Sequence variants of a minibinder against Aquificales endonuclease III

The binder covers a surface of endonuclease III from Aquificales that takes in a helix near the N-terminus, the long loop after it and a partly acidic patch from much later in the chain. All structures and binding outcomes described here come from computation, not experiment.

Target sequence: MEVFNLYKVLLDYYGFQNWWPVYGNQDKVAEISIGAILTQNTSWNNVEKSIKNLIKENCLSFECIDKIDIEKLKNLIKPSGFYNQKSRTLKDLAKLFLSKKDIGREDLLSIKGIGQETAESILLYALDKPYFVVDNYTKRLFYRLGFTAENISYSDLQKFITGRLPVDLEIYKEFHALIVKHCKEFCQKKPKCENCFLSHKCIFKKVV

Starting binder, 79 residues in three helices: SLIENIARYFEDLSLERQYRAYEYQRRQFLARAGRFLAFARESRNEEAAAYLRQLARRYREFARQLLEMMREVERRAAQ

Predicted starting complex, target first:
Amino acid sequence: MEVFNLYKVLLDYYGFQNWWPVYGNQDKVAEISIGAILTQNTSWNNVEKSIKNLIKENCLSFECIDKIDIEKLKNLIKPSGFYNQKSRTLKDLAKLFLSKKDIGREDLLSIKGIGQETAESILLYALDKPYFVVDNYTKRLFYRLGFTAENISYSDLQKFITGRLPVDLEIYKEFHALIVKHCKEFCQKKPKCENCFLSHKCIFKKVV
Amino acid sequence: SLIENIARYFEDLSLERQYRAYEYQRRQFLARAGRFLAFARESRNEEAAAYLRQLARRYREFARQLLEMMREVERRAAQ
């Protein structure tokens, strides 16, 4: 099975994910980047609550995040959890974006609380840079479908995927979301192969 | 549906903000449709090209539906 065909089959089954609907403010970068921090270790429903709190306070912007009293910021983002650490990370993120015009991967990784997955999520979803976000879901699914070795590096897996897709930000965004969706619905750590709609093309799966 | 999920995501915003959100999403969907048609023309895989054209049509239909949502917001704002 080709990588593009996996994208097609997942999209046909699950539909469009549209993970980062952007509110109509003019600061798309701030909205998505702040959301990427808030989503760490929580549900999207909780992130939405925090984003709406920030919108009500006219604080969905780097300028406001940098200036706002930290205790008030903690209260606004409380629905997302881990708000002591997330509030510090958001302050550092705001300082970075206010101090520098061209933000790269290493700039984001320099911030305490931002790892590779979060940094590349900001690069892809907020900054529209063509970083395909690789996570443990991606590694598991590609190994089980027979595309790659189990111990493939994140960098090599990223190159493998991006070399087999059109270089398009929406395809990258949706495919990453669809892989996560499939791994949560079927290709779990203990996989639900019996009901999996990919079972007839999967080399790992046992039909039972 | 995708449009229903978008509407729910913005429903707590003021009518002005809802309109801007729908307008932005509509422009994004039209741009995606254009890019997918361009990729279809460049593709050497006919099955992939056909699928990309199908996705472009779906995004154009979503853009039309968002235009109707914008008109509904305008009607509500006029009341």

Each design is compared with the parent sequence, meaning the best binder up to that point. Mutations are carried forward only where stated. Mutated positions always belong to the binder, and target residues are identified as such.

In the presence of L2Y+F39W, predicted binding is greatly diminished. In the parent, L2 on helix 1 rests against target F16 and N18, and F39 on helix 2 against target P166 and D168. The variant cannot be placed reliably. Either larger side chain may crowd its site, but their effects are not separated.

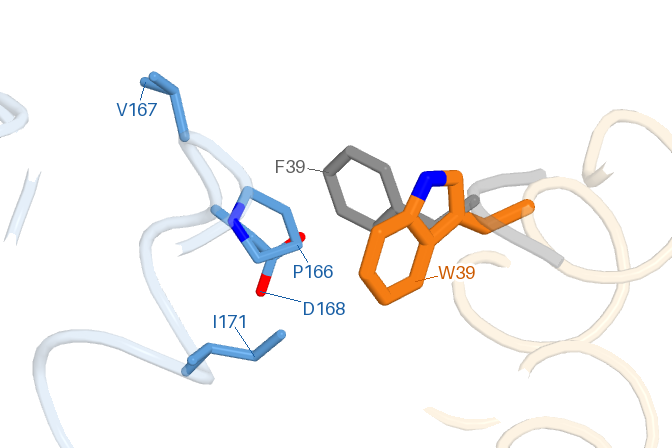
F39W beside target P166, V167, D168 and I171, with the old side chain in gray, the new in orange and target residues in blue. Dashes in these pictures mark polar contacts in a single prediction; the text follows the consensus of the predictions, so the two can differ.

The binder with L55F+F62Y is a far weaker predicted hit than the parent sequence. On helix 3, L55 lies among target Y7, L11 and F16, and F62 also meets that phenylalanine. No dependable binding mode emerges, perhaps because this hydrophobic patch has little room for an extra ring or hydroxyl.

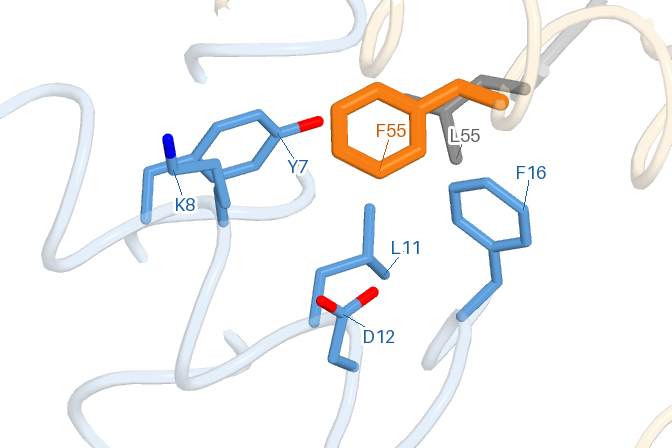
L55F with target Y7, K8, L11, D12 and F16.

Of the parent sequence and the I6E+R35K variant, the better modelled binder is the parent, by far. I6 only grazes target N18, whereas R35 forms a salt bridge with target D168. Lysine keeps the charge but has less reach, and glutamate puts a charge at a hydrophobic position. With the variant's placement uncertain, either could be responsible.

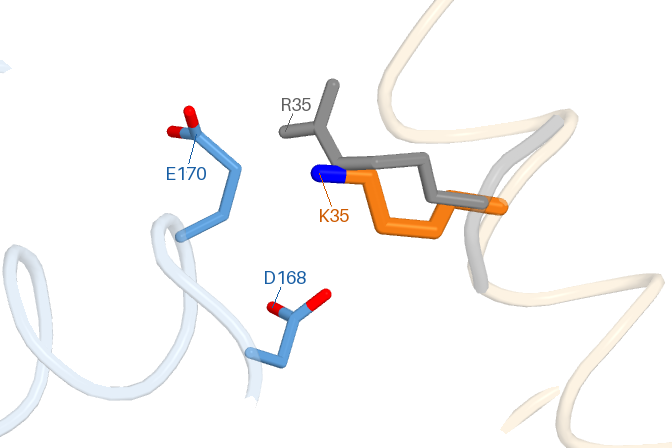
R35K with target D168 and E170.

The model suggests that L2A+F10R leaves affinity much lower than before. Alanine shortens the side chain that meets target F16 and N18, while arginine replaces a ring lying against target V22 and Y23. Lost nonpolar contact is a plausible cause, although there is no trustworthy complex to inspect.

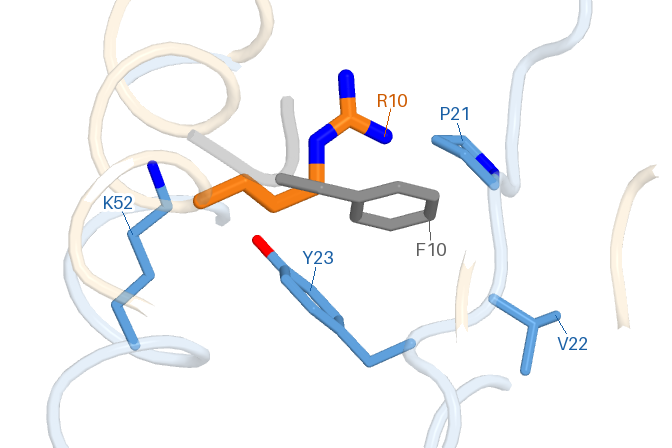
F10R from L2A+F10R, overlaid on the parent pose, with target P21, V22, Y23 and K52.

For the binder carrying F10R alone, predicted association is strongly disfavored relative to the parent sequence. Again no clear binding mode is found. In this background, exchanging the ring beside target V22 and Y23 for a charged side chain is enough to do the damage, even with L2 intact.

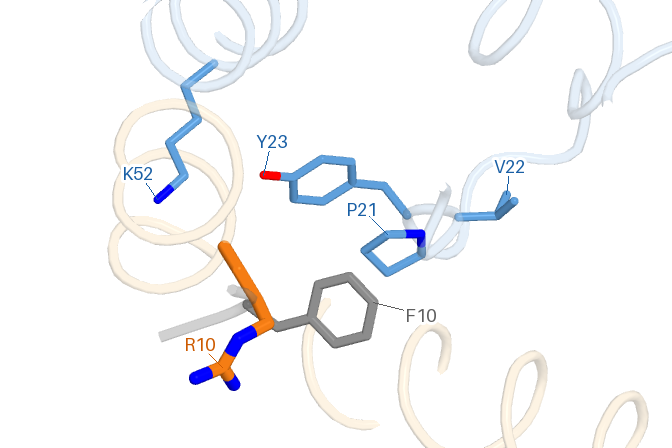
F10R alone, overlaid on the parent pose, with target P21, V22, Y23 and K52.

With L13F present, modelled binding appears essentially unaffected. The loop residue L13 touches target Y23 and I55, whereas phenylalanine finds no lasting partner. Binder Q25 picks up target Y23, while L2, Y9 and Y24 lose target F16, P21 and V22, respectively. These shifts do not readily explain the even outcome.

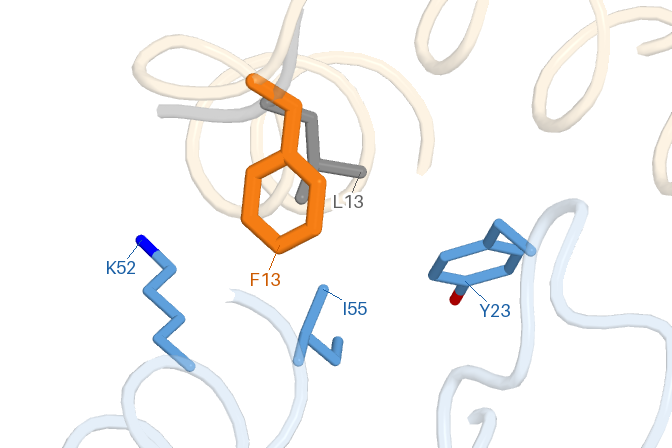
L13F with target Y23, K52 and I55.

The design with F39H+A48Q is a far stronger predicted hit and becomes the parent sequence. H39 keeps the packing against target P166 and D168 and adds a hydrogen bond to the aspartate, which binder F36 now also touches. Q48, like alanine before it, contacts target F4. A polar ring plausibly suits the carboxylate better than phenylalanine does, but neither mutation is tested alone.

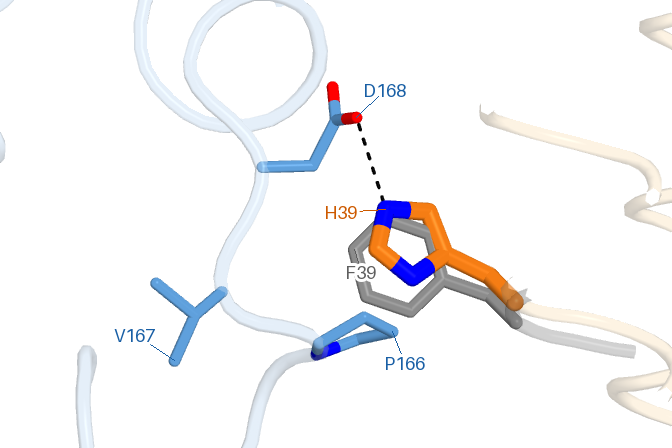
F39H with target P166, V167 and D168.

Between the new parent sequence and its R20M variant, neither is clearly the better predicted binder. Both side chains merely brush target G24. Binder F36 loses its contact with target E170, and Y59 its hydrogen bond to the same residue, at no evident cost.

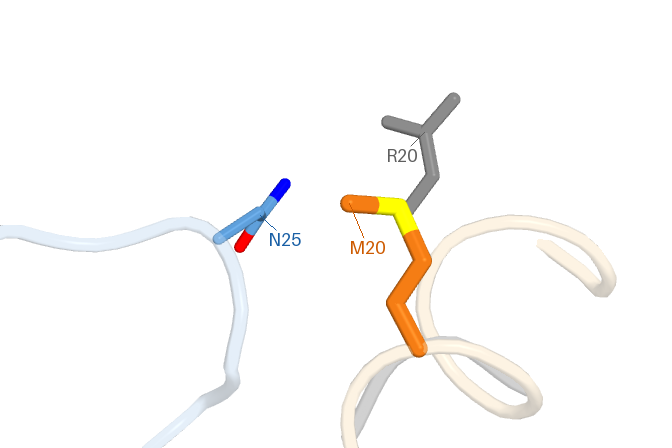
R20M with target N25.

Modelling suggests that F29R leaves affinity lower than before. F29 scarcely reaches target N18, and arginine forms a hydrogen bond to it. However, binder L2 loses target F16 and binder L13 loses target Y23, so the new bond may not repay the disturbed packing.

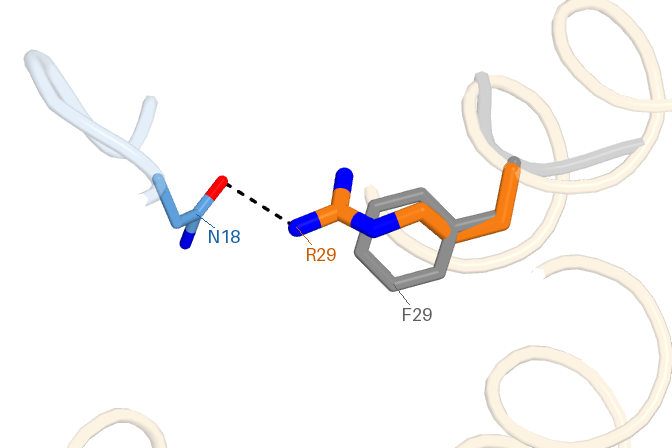
F29R with target N18.

For the binder carrying L52Q+L55Y, computed association is heavily disfavored. The parent's L52 covers target F4, and L55 covers target Y7, L11 and F16. The variant has no reliable docked structure. Added polarity and bulk probably suit this nonpolar surface poorly, though, as with L55F, the ring at 55 is not tested alone.

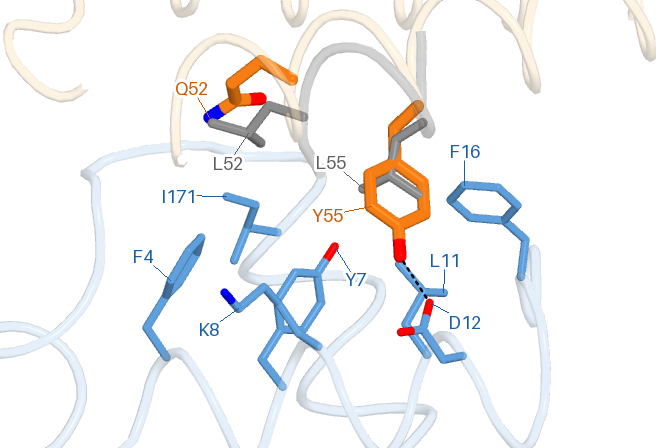
L52Q+L55Y with target F4, Y7, L11, F16 and their neighbors.

In the presence of N5R+Y9Q, predicted binding is enhanced, and both mutations join the parent sequence. N5 has no stable partner, whereas R5 lies against target Q17 and hydrogen bonds to the backbone of target F16 and Q17. Y9 contacts target P21, Y23, W44 and E48, with a backbone hydrogen bond involving Y23; Q9 retains only P21. Arginine's bonds to the loop may outweigh these losses, but the gain belongs to the pair.

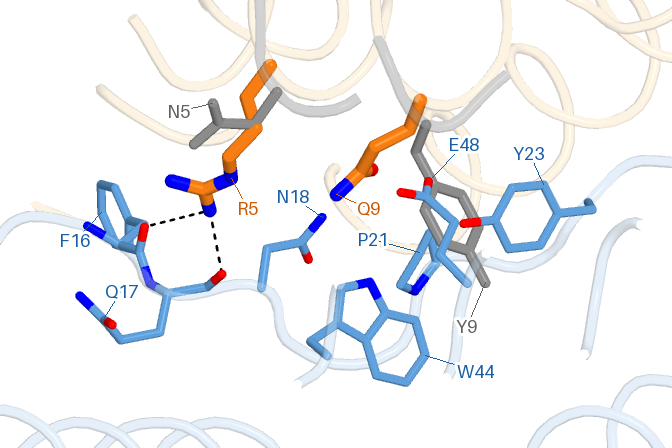
N5R+Y9Q with target F16, Q17, N18, P21, Y23, W44 and E48.

The binder with Y51W is a weaker predicted hit than the parent sequence. Y51 lies along target F4, K8, L11 and D12 and hydrogen bonds to the aspartate. Tryptophan keeps the first three and reaches target Y7, but loses D12, suggesting that the tyrosine hydroxyl matters. Binder F36 and L55 also lose target D168 and Y7, respectively.

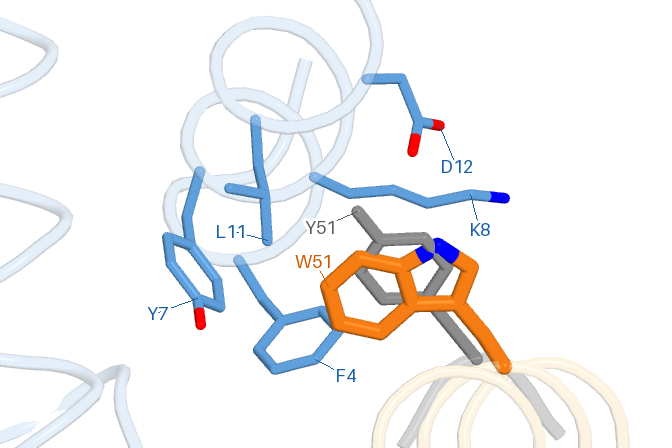
Y51W with target F4, Y7, K8, L11 and D12.

Of the current parent sequence and its F10R variant, the better predicted binder is the variant, which is carried forward. Here F10 touches target P21, V22 and Y23. R10 stays against V22 and hydrogen bonds to the backbone of P21 and V22, while binder R17 and R20 gain bonds to the backbone of target Y23 and G24, respectively. The same mutation is very damaging in the starting binder, so its effect depends on the intervening mutations. The smaller neighbor at position 9 may give arginine room, although this is not isolated.

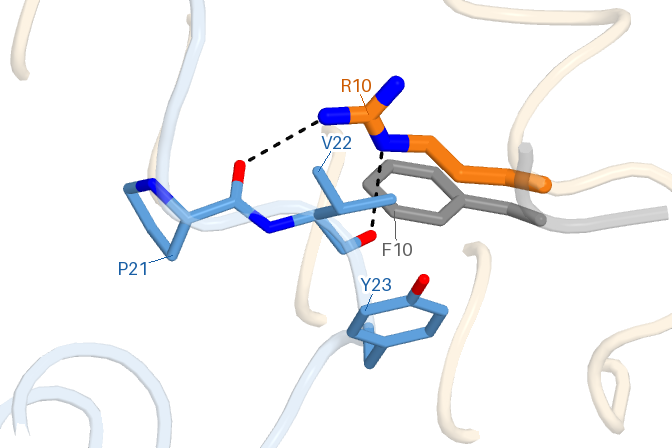
F10R with target P21, V22 and Y23.

The model suggests that H39R+R58L leaves affinity far below that of the parent sequence. The pair removes the histidine bonded to target D168 and the arginine lying against target F16. Although arginine could in principle pair with aspartate, and leucine with phenylalanine, no convincing complex results, and the cause remains unresolved.

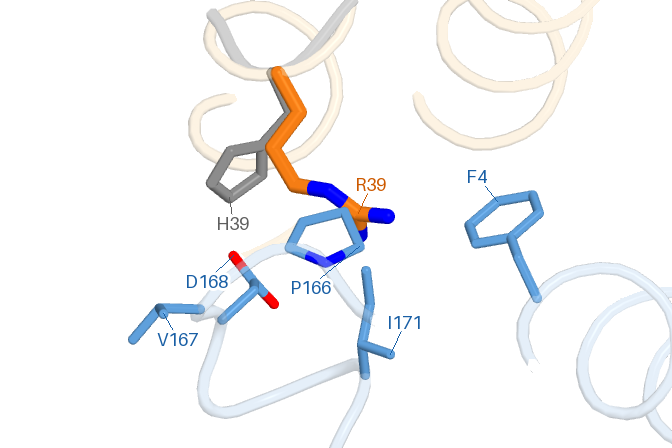
H39R overlaid on the parent pose, with target F4, P166, V167, D168 and I171.

For the binder carrying L13W+N45Y, modelled association is disfavored. W13 keeps leucine's contact with target Y23 and adds G24, while Y45 loses asparagine's faint touch on target E2. Binder Q9 gains target V22, but R10 loses both its packing and its bond there, and R17 loses a bond to target N25. The bulky indole may unsettle these arginines.

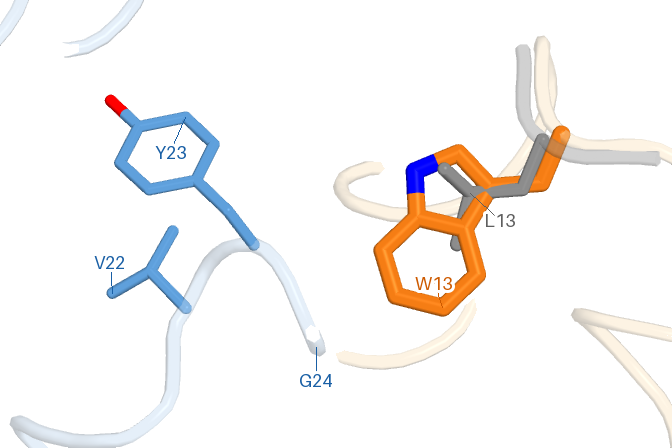
L13W with target V22, Y23 and G24, the parent binder overlaid on the variant pose.

With F36R+Q48M present, predicted binding is diminished. F36 spans target D168, E170 and I171, whereas R36 offers only a salt bridge to D168. M48 still meets target F4. Binder R35 gains a salt bridge to target E170, but Y59 loses its bond there, and H39 and L52 lose target P166 and F4, respectively. Extra charge pairing seems a poor substitute for this packing.

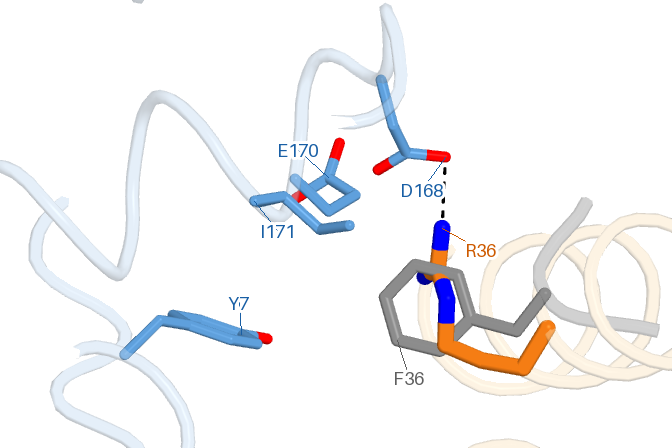
F36R with target Y7, D168, E170 and I171.

The binder with L55M is a predicted hit comparable to the parent sequence, which is retained. Leucine here touches target L11 and F16, and methionine only F16. A flexible nonpolar side chain appears to be tolerated without adding anything.

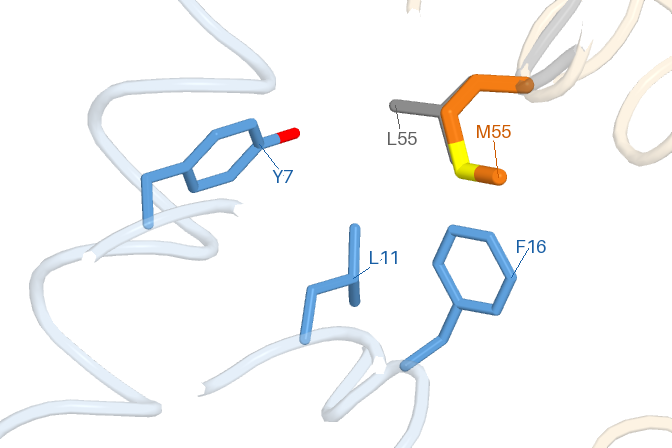
L55M with target Y7, L11 and F16.

The best design overall carries N5R+Y9Q+F10R+F39H+A48Q. Its interface is modelled with confidence, and it is predicted to bind far better than the starting binder.

Final sequence: SLIERIARQREDLSLERQYRAYEYQRRQFLARAGRFLAHARESRNEEQAAYLRQLARRYREFARQLLEMMREVERRAAQ

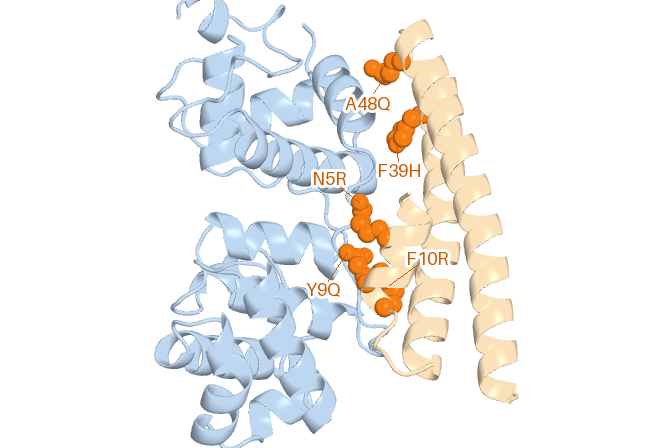
The final complex, with the target in pale blue, the binder in pale orange and side chains that differ from the start as orange spheres.

On the target's N-terminal helix and F16, the predictions favor largely nonpolar cover from binder L2, L52, L55, Y59 and F62, with Q48 and R58 alongside and Y51 bonding to target D12. Position 55 accepts leucine or methionine. Along the target loop from F16 to G24, they favor long hydrogen-bond donors that reach the backbone: arginines at binder 5, 10, 17 and 20, with R10 favored only once the other retained mutations, including Q9, are present. Around target D168 and E170, they favor salt bridges from binder R32 and R35 beside rings, phenylalanine at 36 and histidine at 39. They argue against tryptophan at 51 and arginine at 29 and, on the less certain evidence of paired mutations, against aromatics at 55, tryptophan at 13 or 39, and arginine at 36 or 39.